Designing a minibinder for an MmcQ/YjbR family DNA-binding protein

The target is an MmcQ/YjbR family DNA-binding protein.

Target sequence: MLAKYQWLEDEAKKLKGAKIVYKSEWQAWQFLVADKMFAYASKNNHSQDIITLKGDPATNRLMIEMYDCITEGYYANKVHWISIILDSPTPLDQTMVIDLLKKSYQLVLAKLPKKLQQQFIH

Starting binder sequence: MSDEEILEEIRELFREAMRSEDPKVFFRALTKLRRNPEMFEALARRVELKGEPLTVETENGEFEFNPNLVKRLREGLEAQ

A model of the two together, with the target as the first chain:
């Protein structure tokens, strides 16, 4: 699945301290910083390819309303996480997906203990 | 335990998982379900045999076990 979205994997790898871990049990990729997940690429329960990302709750609600390819987060808290259907007939622009990925990374990083955050400041 | 009691344990497990901001908690719940034959078979009887999805609802949203998800969970077991 993730090989179809090399552009997404390439951008994630540029984030300082980011690691992508494949979980064969779930056929899914976890995007991690300091062992905290900032993204998750998988299939949903309708066999669609998704990337699940953390966002601001108010922004999340607006995004879900504006874009058919954005839903509440799959396998996650529905207030803080959204899922982007990557193989949607009306897909989100790749630049926008990358921006949301970076914002998710920053939100997760900001929640780490301050001492740990200093390892990933750039 | 009856199937309904087991299904309610599954609901409780996933309600707790859905309240966490960390999705790793949700994946740990999926792992527990998948590695517990009693839980998995009760879910499979409900969703596949009876054709009735299992819905887990919280104040933060809902999650549904449908036939596609149960099939993927079974395939993951066989792939291990």
């Amino acid at each position: 699945m993730l090989a179809k979205y090399q552009w997404l994997e390439d951008e994630a790898k540029k984030l300082k301290g980011a690691k992508i871990v494949y979980k064969s049990e779930w056929q899914a990729w976890q995007f991690l910083v300091a062992d905290k997940m900032f993204a998750y690429a998988s299939k949903n329960n309708h066999s669609q390819d998704i990337i699940t990302l953390k966002g601001d709750p108010a922004t999340n609600r607006l995004m879900i309303e504006m874009y058919d390819c954005i839903t509440e987060g799959y396998y996650a808290n529905k207030v803080h996480w959204i899922s982007i259907i990557l193989d949607s007939p009306t897909p989100l622009d790749q630049t926008m997906v990358i921006d949301l990925l970076k914002k998710s990374y920053q939100l997760v990083l900001a929640k780490l203990p301050k001492k740990l955050q200093q390892q990933f400041i750039h | 335990m009856s199937d309904e009691e087991i299904l309610e344990e599954i609901r409780e497990l996933f309600r707790e998982a859905m309240r966490s901001e960390d999705p790793k908690v949700f994946f740990r719940a999926l792992t527990k379900l998948r590695r517990n034959p009693e839980m998995f078979e009760a879910l499979a009887r409900r969703v596949e045999l009876k054709g009735e999805p299992l819905t887990v609802e919280t104040e933060n949203g809902e999650f549904e076990f449908n036939p596609n998800l149960v099939k993927r969970l079974r395939e993951g077991l066989e792939a291990q």

All the structures and binding outcomes described here come from computation, and none has been measured in an experiment.

1. In the computational model, does the binder swap F27W tighten or loosen the complex? Neither; the modelled complex is about as tight as before, so the starting sequence remains the working design. From the binder's second helix, F27 rests against the target's W26, M37, Y40 and Y75. Tryptophan keeps W26 and Y40, hydrogen-bonds to Y40 and reaches the target's K23 and Q30, but leaves M37 and Y75. The binder's P23 and F63 also lose some packing, so gains and losses may cancel.

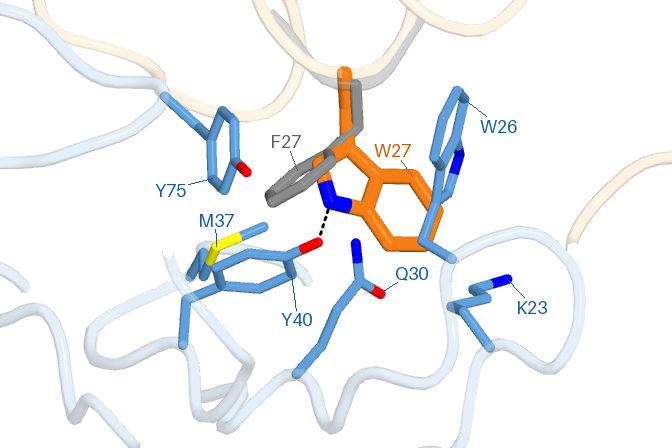
F27W with the target's K23, W26, Q30, M37, Y40 and Y75, showing the old side chain in gray, the new one in orange and target residues in blue. Each close-up shows one of several predicted models, with close polar atoms joined by dashes; only those that persist from model to model count as bonds in the text.

2. If the E21W mutant were built, would it beat the working design at binding the target? Probably not; it is predicted to fall short. The binder's loop residue E21 forms a salt bridge with the target's K54, hydrogen-bonds to and lies against H80, and makes a backbone hydrogen bond to W81. Tryptophan cannot be placed reliably, but losing the acidic group that pairs with K54 is a plausible cause. E21 stays.

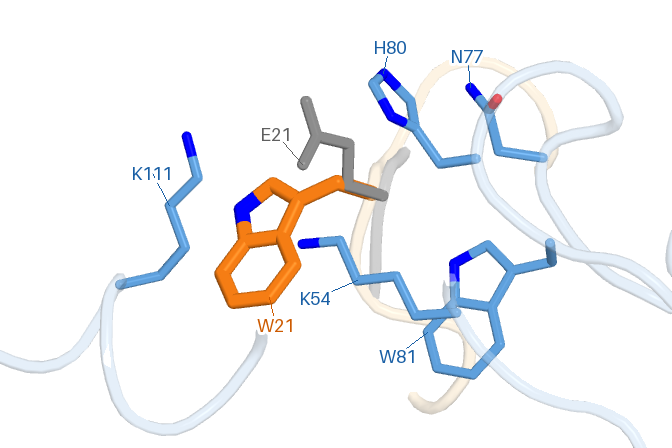
E21W with the target's K54, N77, H80, W81 and K111.

3. Suppose S20N is introduced. Is binding predicted to drop? No, it is predicted to stay level, and the swap is not kept. At this binder loop position, serine and asparagine both only graze the target's N77, so little changes at the interface.

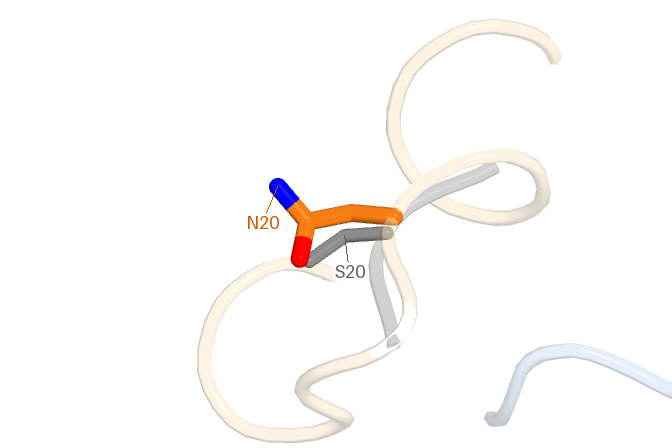
S20N, with no target residue near enough to draw.

4. Does R35Y cost us anything in predicted binding? No, binding holds in the model, though without a gain the working design keeps arginine. On the binder's second helix, R35 forms a salt bridge with the target's E25, which tyrosine hardly reaches. The binder's M18, R19 and P23 lose contacts too. The even result suggests that this salt bridge is dispensable.

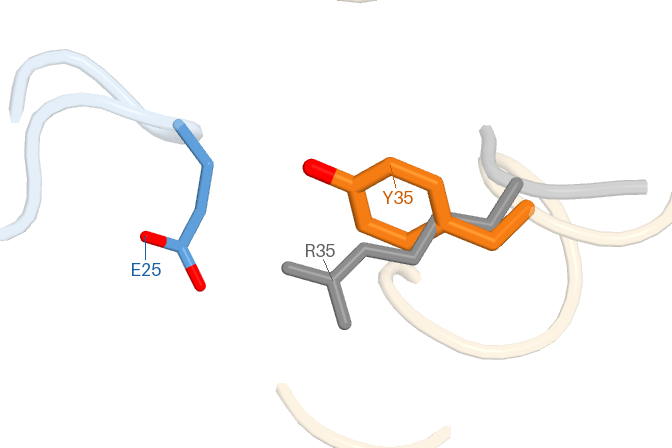
R35Y beside the target's E25.

5. Does G61K improve complementarity at the interface? No, predicted binding worsens, and glycine stays. G61, in the binder's second strand, just brushes the target's K78. The lysine has no dependable modelled position, so contacts cannot settle the cause. It may bring a positive charge too near K78, or the backbone may need a shape that glycine adopts more easily.

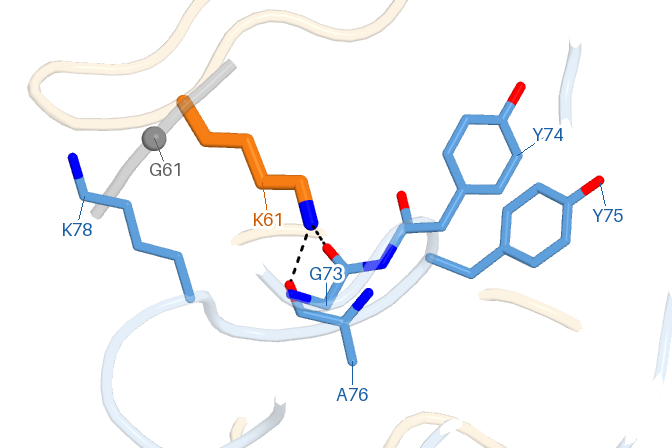
G61K with the target's G73, Y74, Y75, A76 and K78.

6. Does R34Q tighten or loosen the modelled complex? It tightens it greatly, and this mutant becomes the working design. R34, on the binder's second helix, lies against the target's E25 and forms a salt bridge with it. Glutamine instead hydrogen-bonds to the backbone of E25 and to the target's W26, while the binder's P23 loses contact with the target's A76. A shorter, neutral amide can both donate and accept hydrogen bonds, which seems to suit this spot much better than a charge pair.

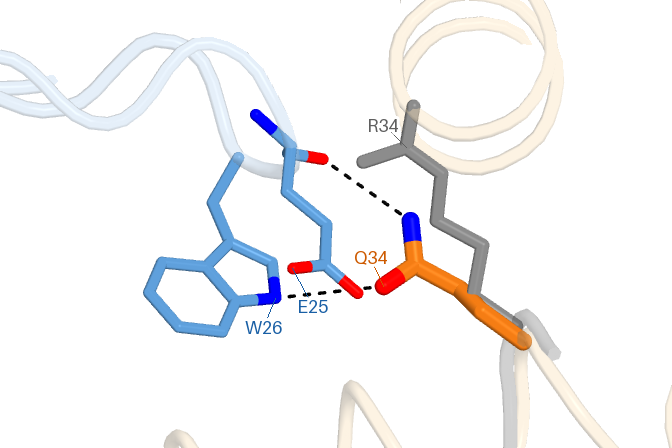
R34Q beside the target's E25 and W26.

7. Would a G76S mutant bind the target better than the working design? Probably not; the model puts it behind, and it is dropped. G76, on the binder's fourth helix, sits at the fringe of the target's S24, E25 and Q27. Serine presses against E25 and hydrogen-bonds to its backbone, and the binder's T31 gains a hydrogen bond to the target's W26. These added contacts do not explain the setback.

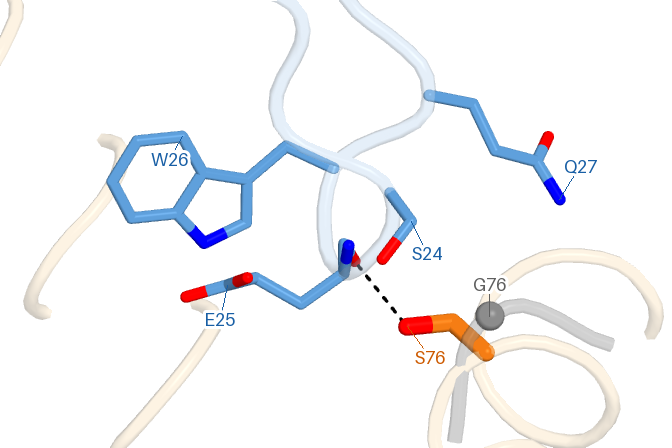
G76S with the target's S24, E25, W26 and Q27.

8. With E41D in place, is binding expected to fall? No, it is expected to stay about the same, and the working design is unchanged. Neither acid makes a lasting target contact from this position on the binder's third helix, which probably explains why shortening the side chain matters so little.

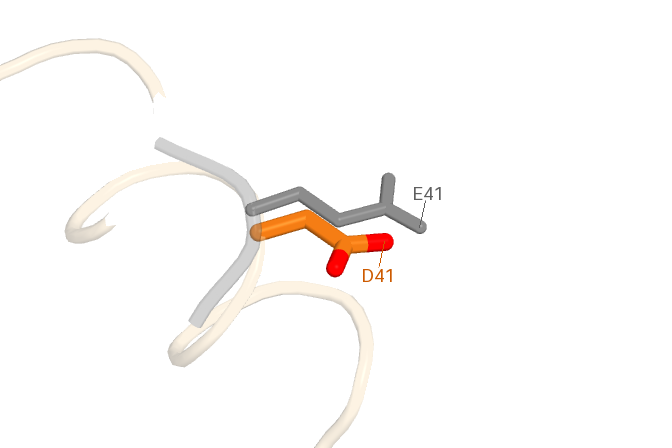
E41D, with no target residue close enough to show.

9. Does R72Q cost any predicted binding? No, the model shows a gain, and the swap joins R34Q in the working design. From the binder's fourth helix, R72 leans on the target's K43 and hydrogen-bonds to the backbone of N44. Glutamine keeps that bond and leaves K43, while the binder's N68 gains a hydrogen bond to the target's S47. The benefit may come from removing a positive charge beside a lysine, from the new bond, or from both.

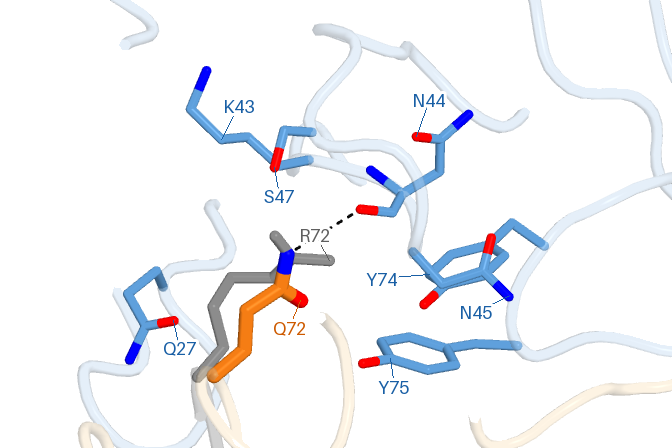
R72Q with the target's Q27, K43, N44, N45, S47, Y74 and Y75.

10. Does N60M give a better fit to the target? No, computed binding weakens, so asparagine remains. N60, in a binder loop, rests on the target's V79. Methionine keeps that contact and adds a hydrogen bond between its backbone and that of the target's K78. A nonpolar side chain beside valine looks reasonable, and the contacts leave the loss unexplained.

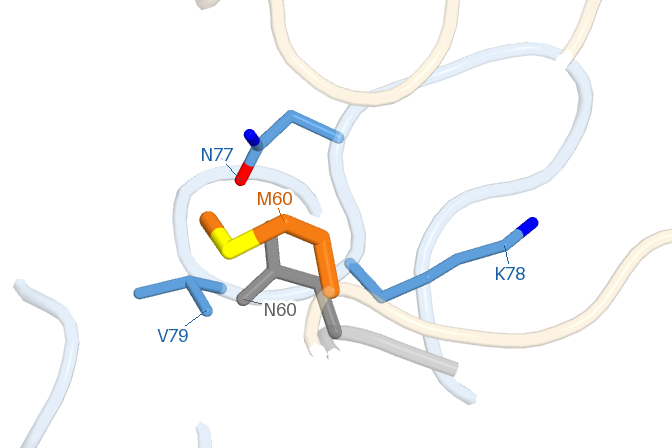
N60M with the target's N77, K78 and V79.

11. In the model, does Q34I make the complex tighter or looser? Much looser, and the working design keeps Q34 on its second helix. Isoleucine touches the target's E25, but its hydrocarbon side chain cannot make glutamine's hydrogen bonds to the E25 backbone and W26. A regained salt bridge between the binder's R35 and the target's E25 does not make up for this. Arginine and isoleucine both lack those bonds and both trail glutamine by a wide margin, which suggests that the bonds are what matters here.

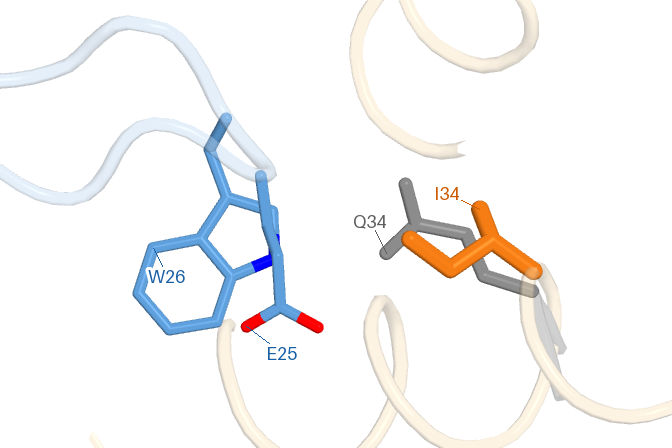
Q34I beside the target's E25 and W26.

12. Assuming the R19K mutant were made, would it outdo the working design? Probably not; their predicted binding is about even, and R19 stays. This residue on the binder's first helix makes a backbone hydrogen bond to the target's N77. Lysine preserves both the bond and the positive charge.

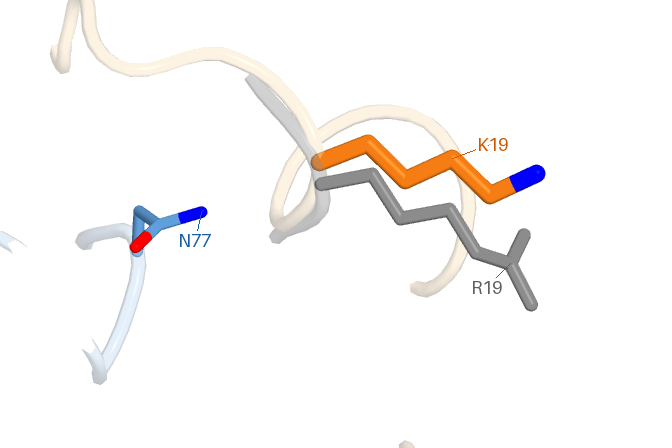
R19K beside the target's N77.

13. Suppose E64D is introduced. Does predicted binding drop? No, it stays level, and the swap is left out. E64, in the binder's second strand, makes a backbone hydrogen bond to the target's N45, and so does aspartate. A contact made through the backbone often tolerates a similar side chain.

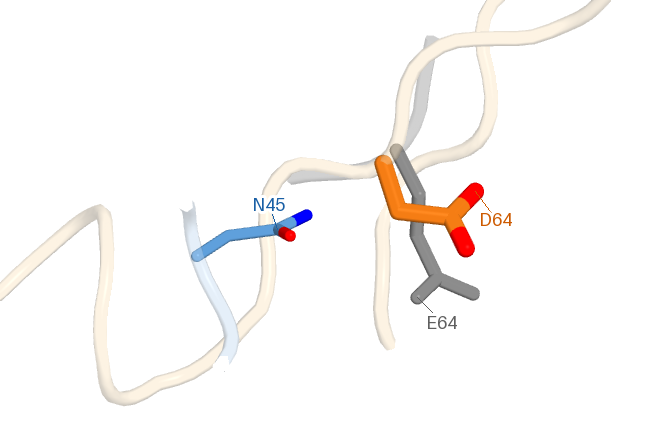
E64D beside the target's N45.

14. Is there a price in binding for L69D? No, predicted binding improves, and D69 enters the working design. On the binder's fourth helix, L69 sits against the target's Y75. Aspartate hydrogen-bonds to the target's N45, Y74 and Y75 and nestles against N45. Amides and tyrosine hydroxyls are good donors for a carboxylate, so this patch appears to reward a polar partner despite its aromatic rings. That seems to outweigh losses elsewhere: the binder's P23, F27 and N68 give up contacts with the target's Y40, Y75 and S47, respectively.

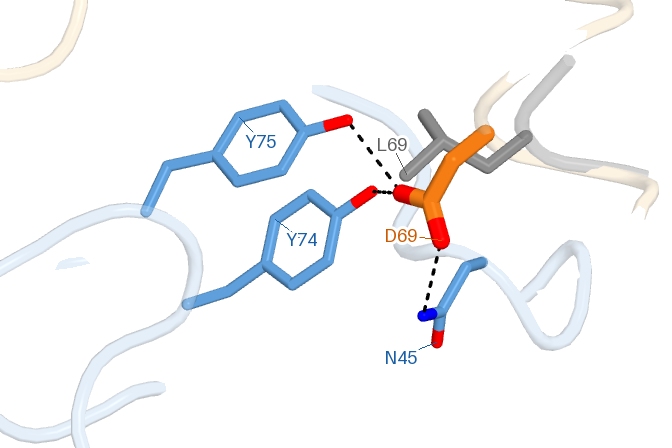
L69D with the target's N45, Y74 and Y75.

15. Does K24L make the surfaces more complementary? No, modelled binding is essentially unchanged, and lysine is retained. K24, on the binder's second helix, hydrogen-bonds to the backbone of the target's D35. Leucine trades this for nonpolar contact with the target's M37, and the binder's Q80 gains a hydrogen bond to the target's E25. The exchange appears to be an even one.

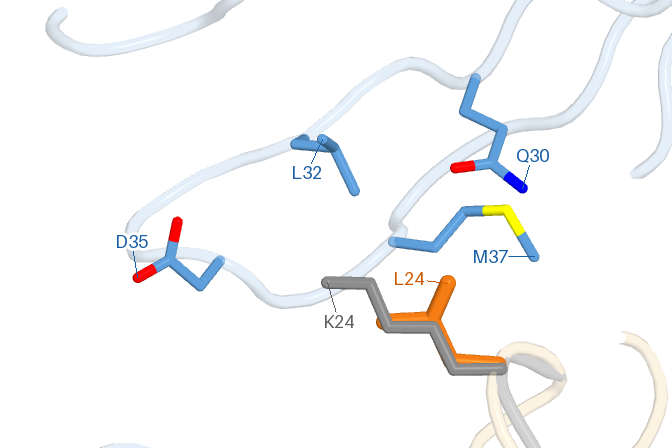
K24L with the target's Q30, L32, D35 and M37.

16. Does T55I tighten or loosen the computed complex? Neither, and the swap is not carried forward. Position 55 lies in the binder's first strand. Isoleucine generally suits strands, as threonine does, but neither residue engages the target consistently from here.

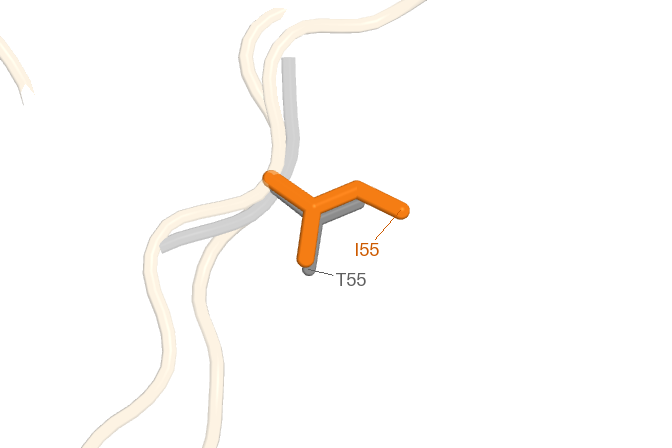
T55I, with no target residue within drawing range.

17. If K24M were built, would it bind better than the working design? Probably not; the prediction is roughly a tie, and K24 remains. Like leucine at this site on the binder's second helix, methionine gives up the hydrogen bond to the backbone of the target's D35 and settles against M37. The binder's F27 also regains contact with the target's Y75. Both nonpolar swaps suggest that touching M37 is worth about as much as the bond it replaces.

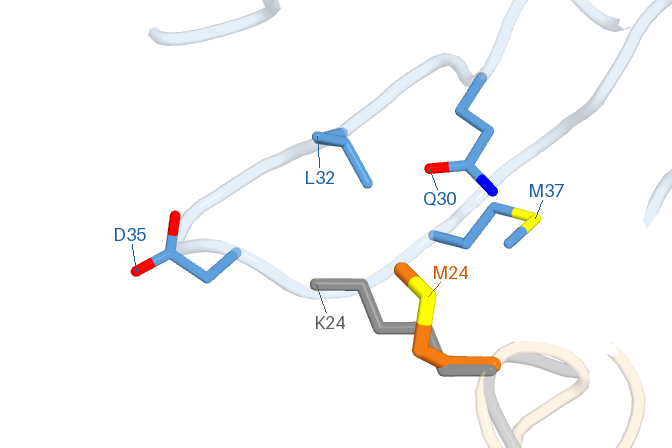
K24M with the target's Q30, L32, D35 and M37.

The best design overall carries R34Q, R72Q and L69D. It is predicted to bind far better than the starting design, and its interface is modelled with confidence.

Final binder sequence: MSDEEILEEIRELFREAMRSEDPKVFFRALTKLQRNPEMFEALARRVELKGEPLTVETENGEFEFNPNDVKQLREGLEAQ

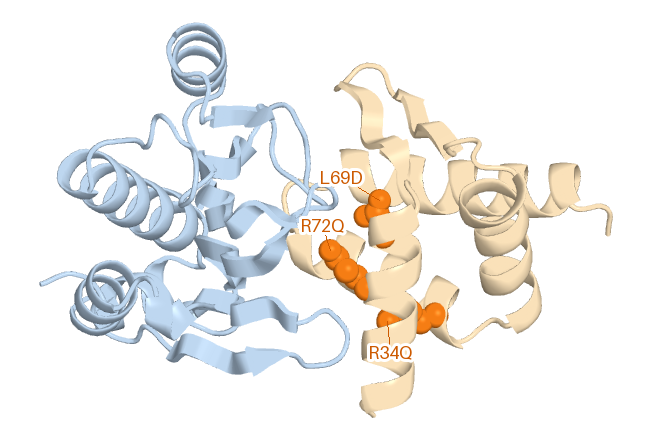
The whole final complex, with the target in pale blue, the binder in pale orange and the side chains that differ from the start as orange spheres.

What does this target want from a binder? The predictions favor nonpolar packing combined with well-placed polar side chains. In the final model, the binder's P23, F26, F27, L30 and F63 cover a largely aromatic surface made of the target's W26, M37, Y40, Y74, Y75 and W81. Of these binder positions only 27 is varied, and a larger ring there brings no advantage.

The strongest predicted preference is for glutamine at binder position 34, where it bonds to the target's W26 and the backbone of E25. Aspartate is favored over leucine at 69, facing the target's N45, Y74 and Y75, and glutamate is worth keeping at 21, where it meets the target's K54, K111 and H80. Glutamine is favored over arginine at 72, although it has no steady target contact in the final model, so its value may lie in removing the arginine. The binder's M18, R19 and E64 add backbone hydrogen bonds, and its N66 and N68 bond to the backbone of the target's N45.

The predictions argue against arginine or isoleucine at binder position 34, tryptophan at 21, methionine at 60, and replacing the glycines at 61 and 76 with lysine and serine, respectively. They are indifferent to the swaps tried at 19, 20, 24, 35, 41, 55 and 64. Extra contacts alone do not ensure better predicted binding; the model favors compact polar side chains that match the target's hydrogen-bonding groups around its aromatic surface.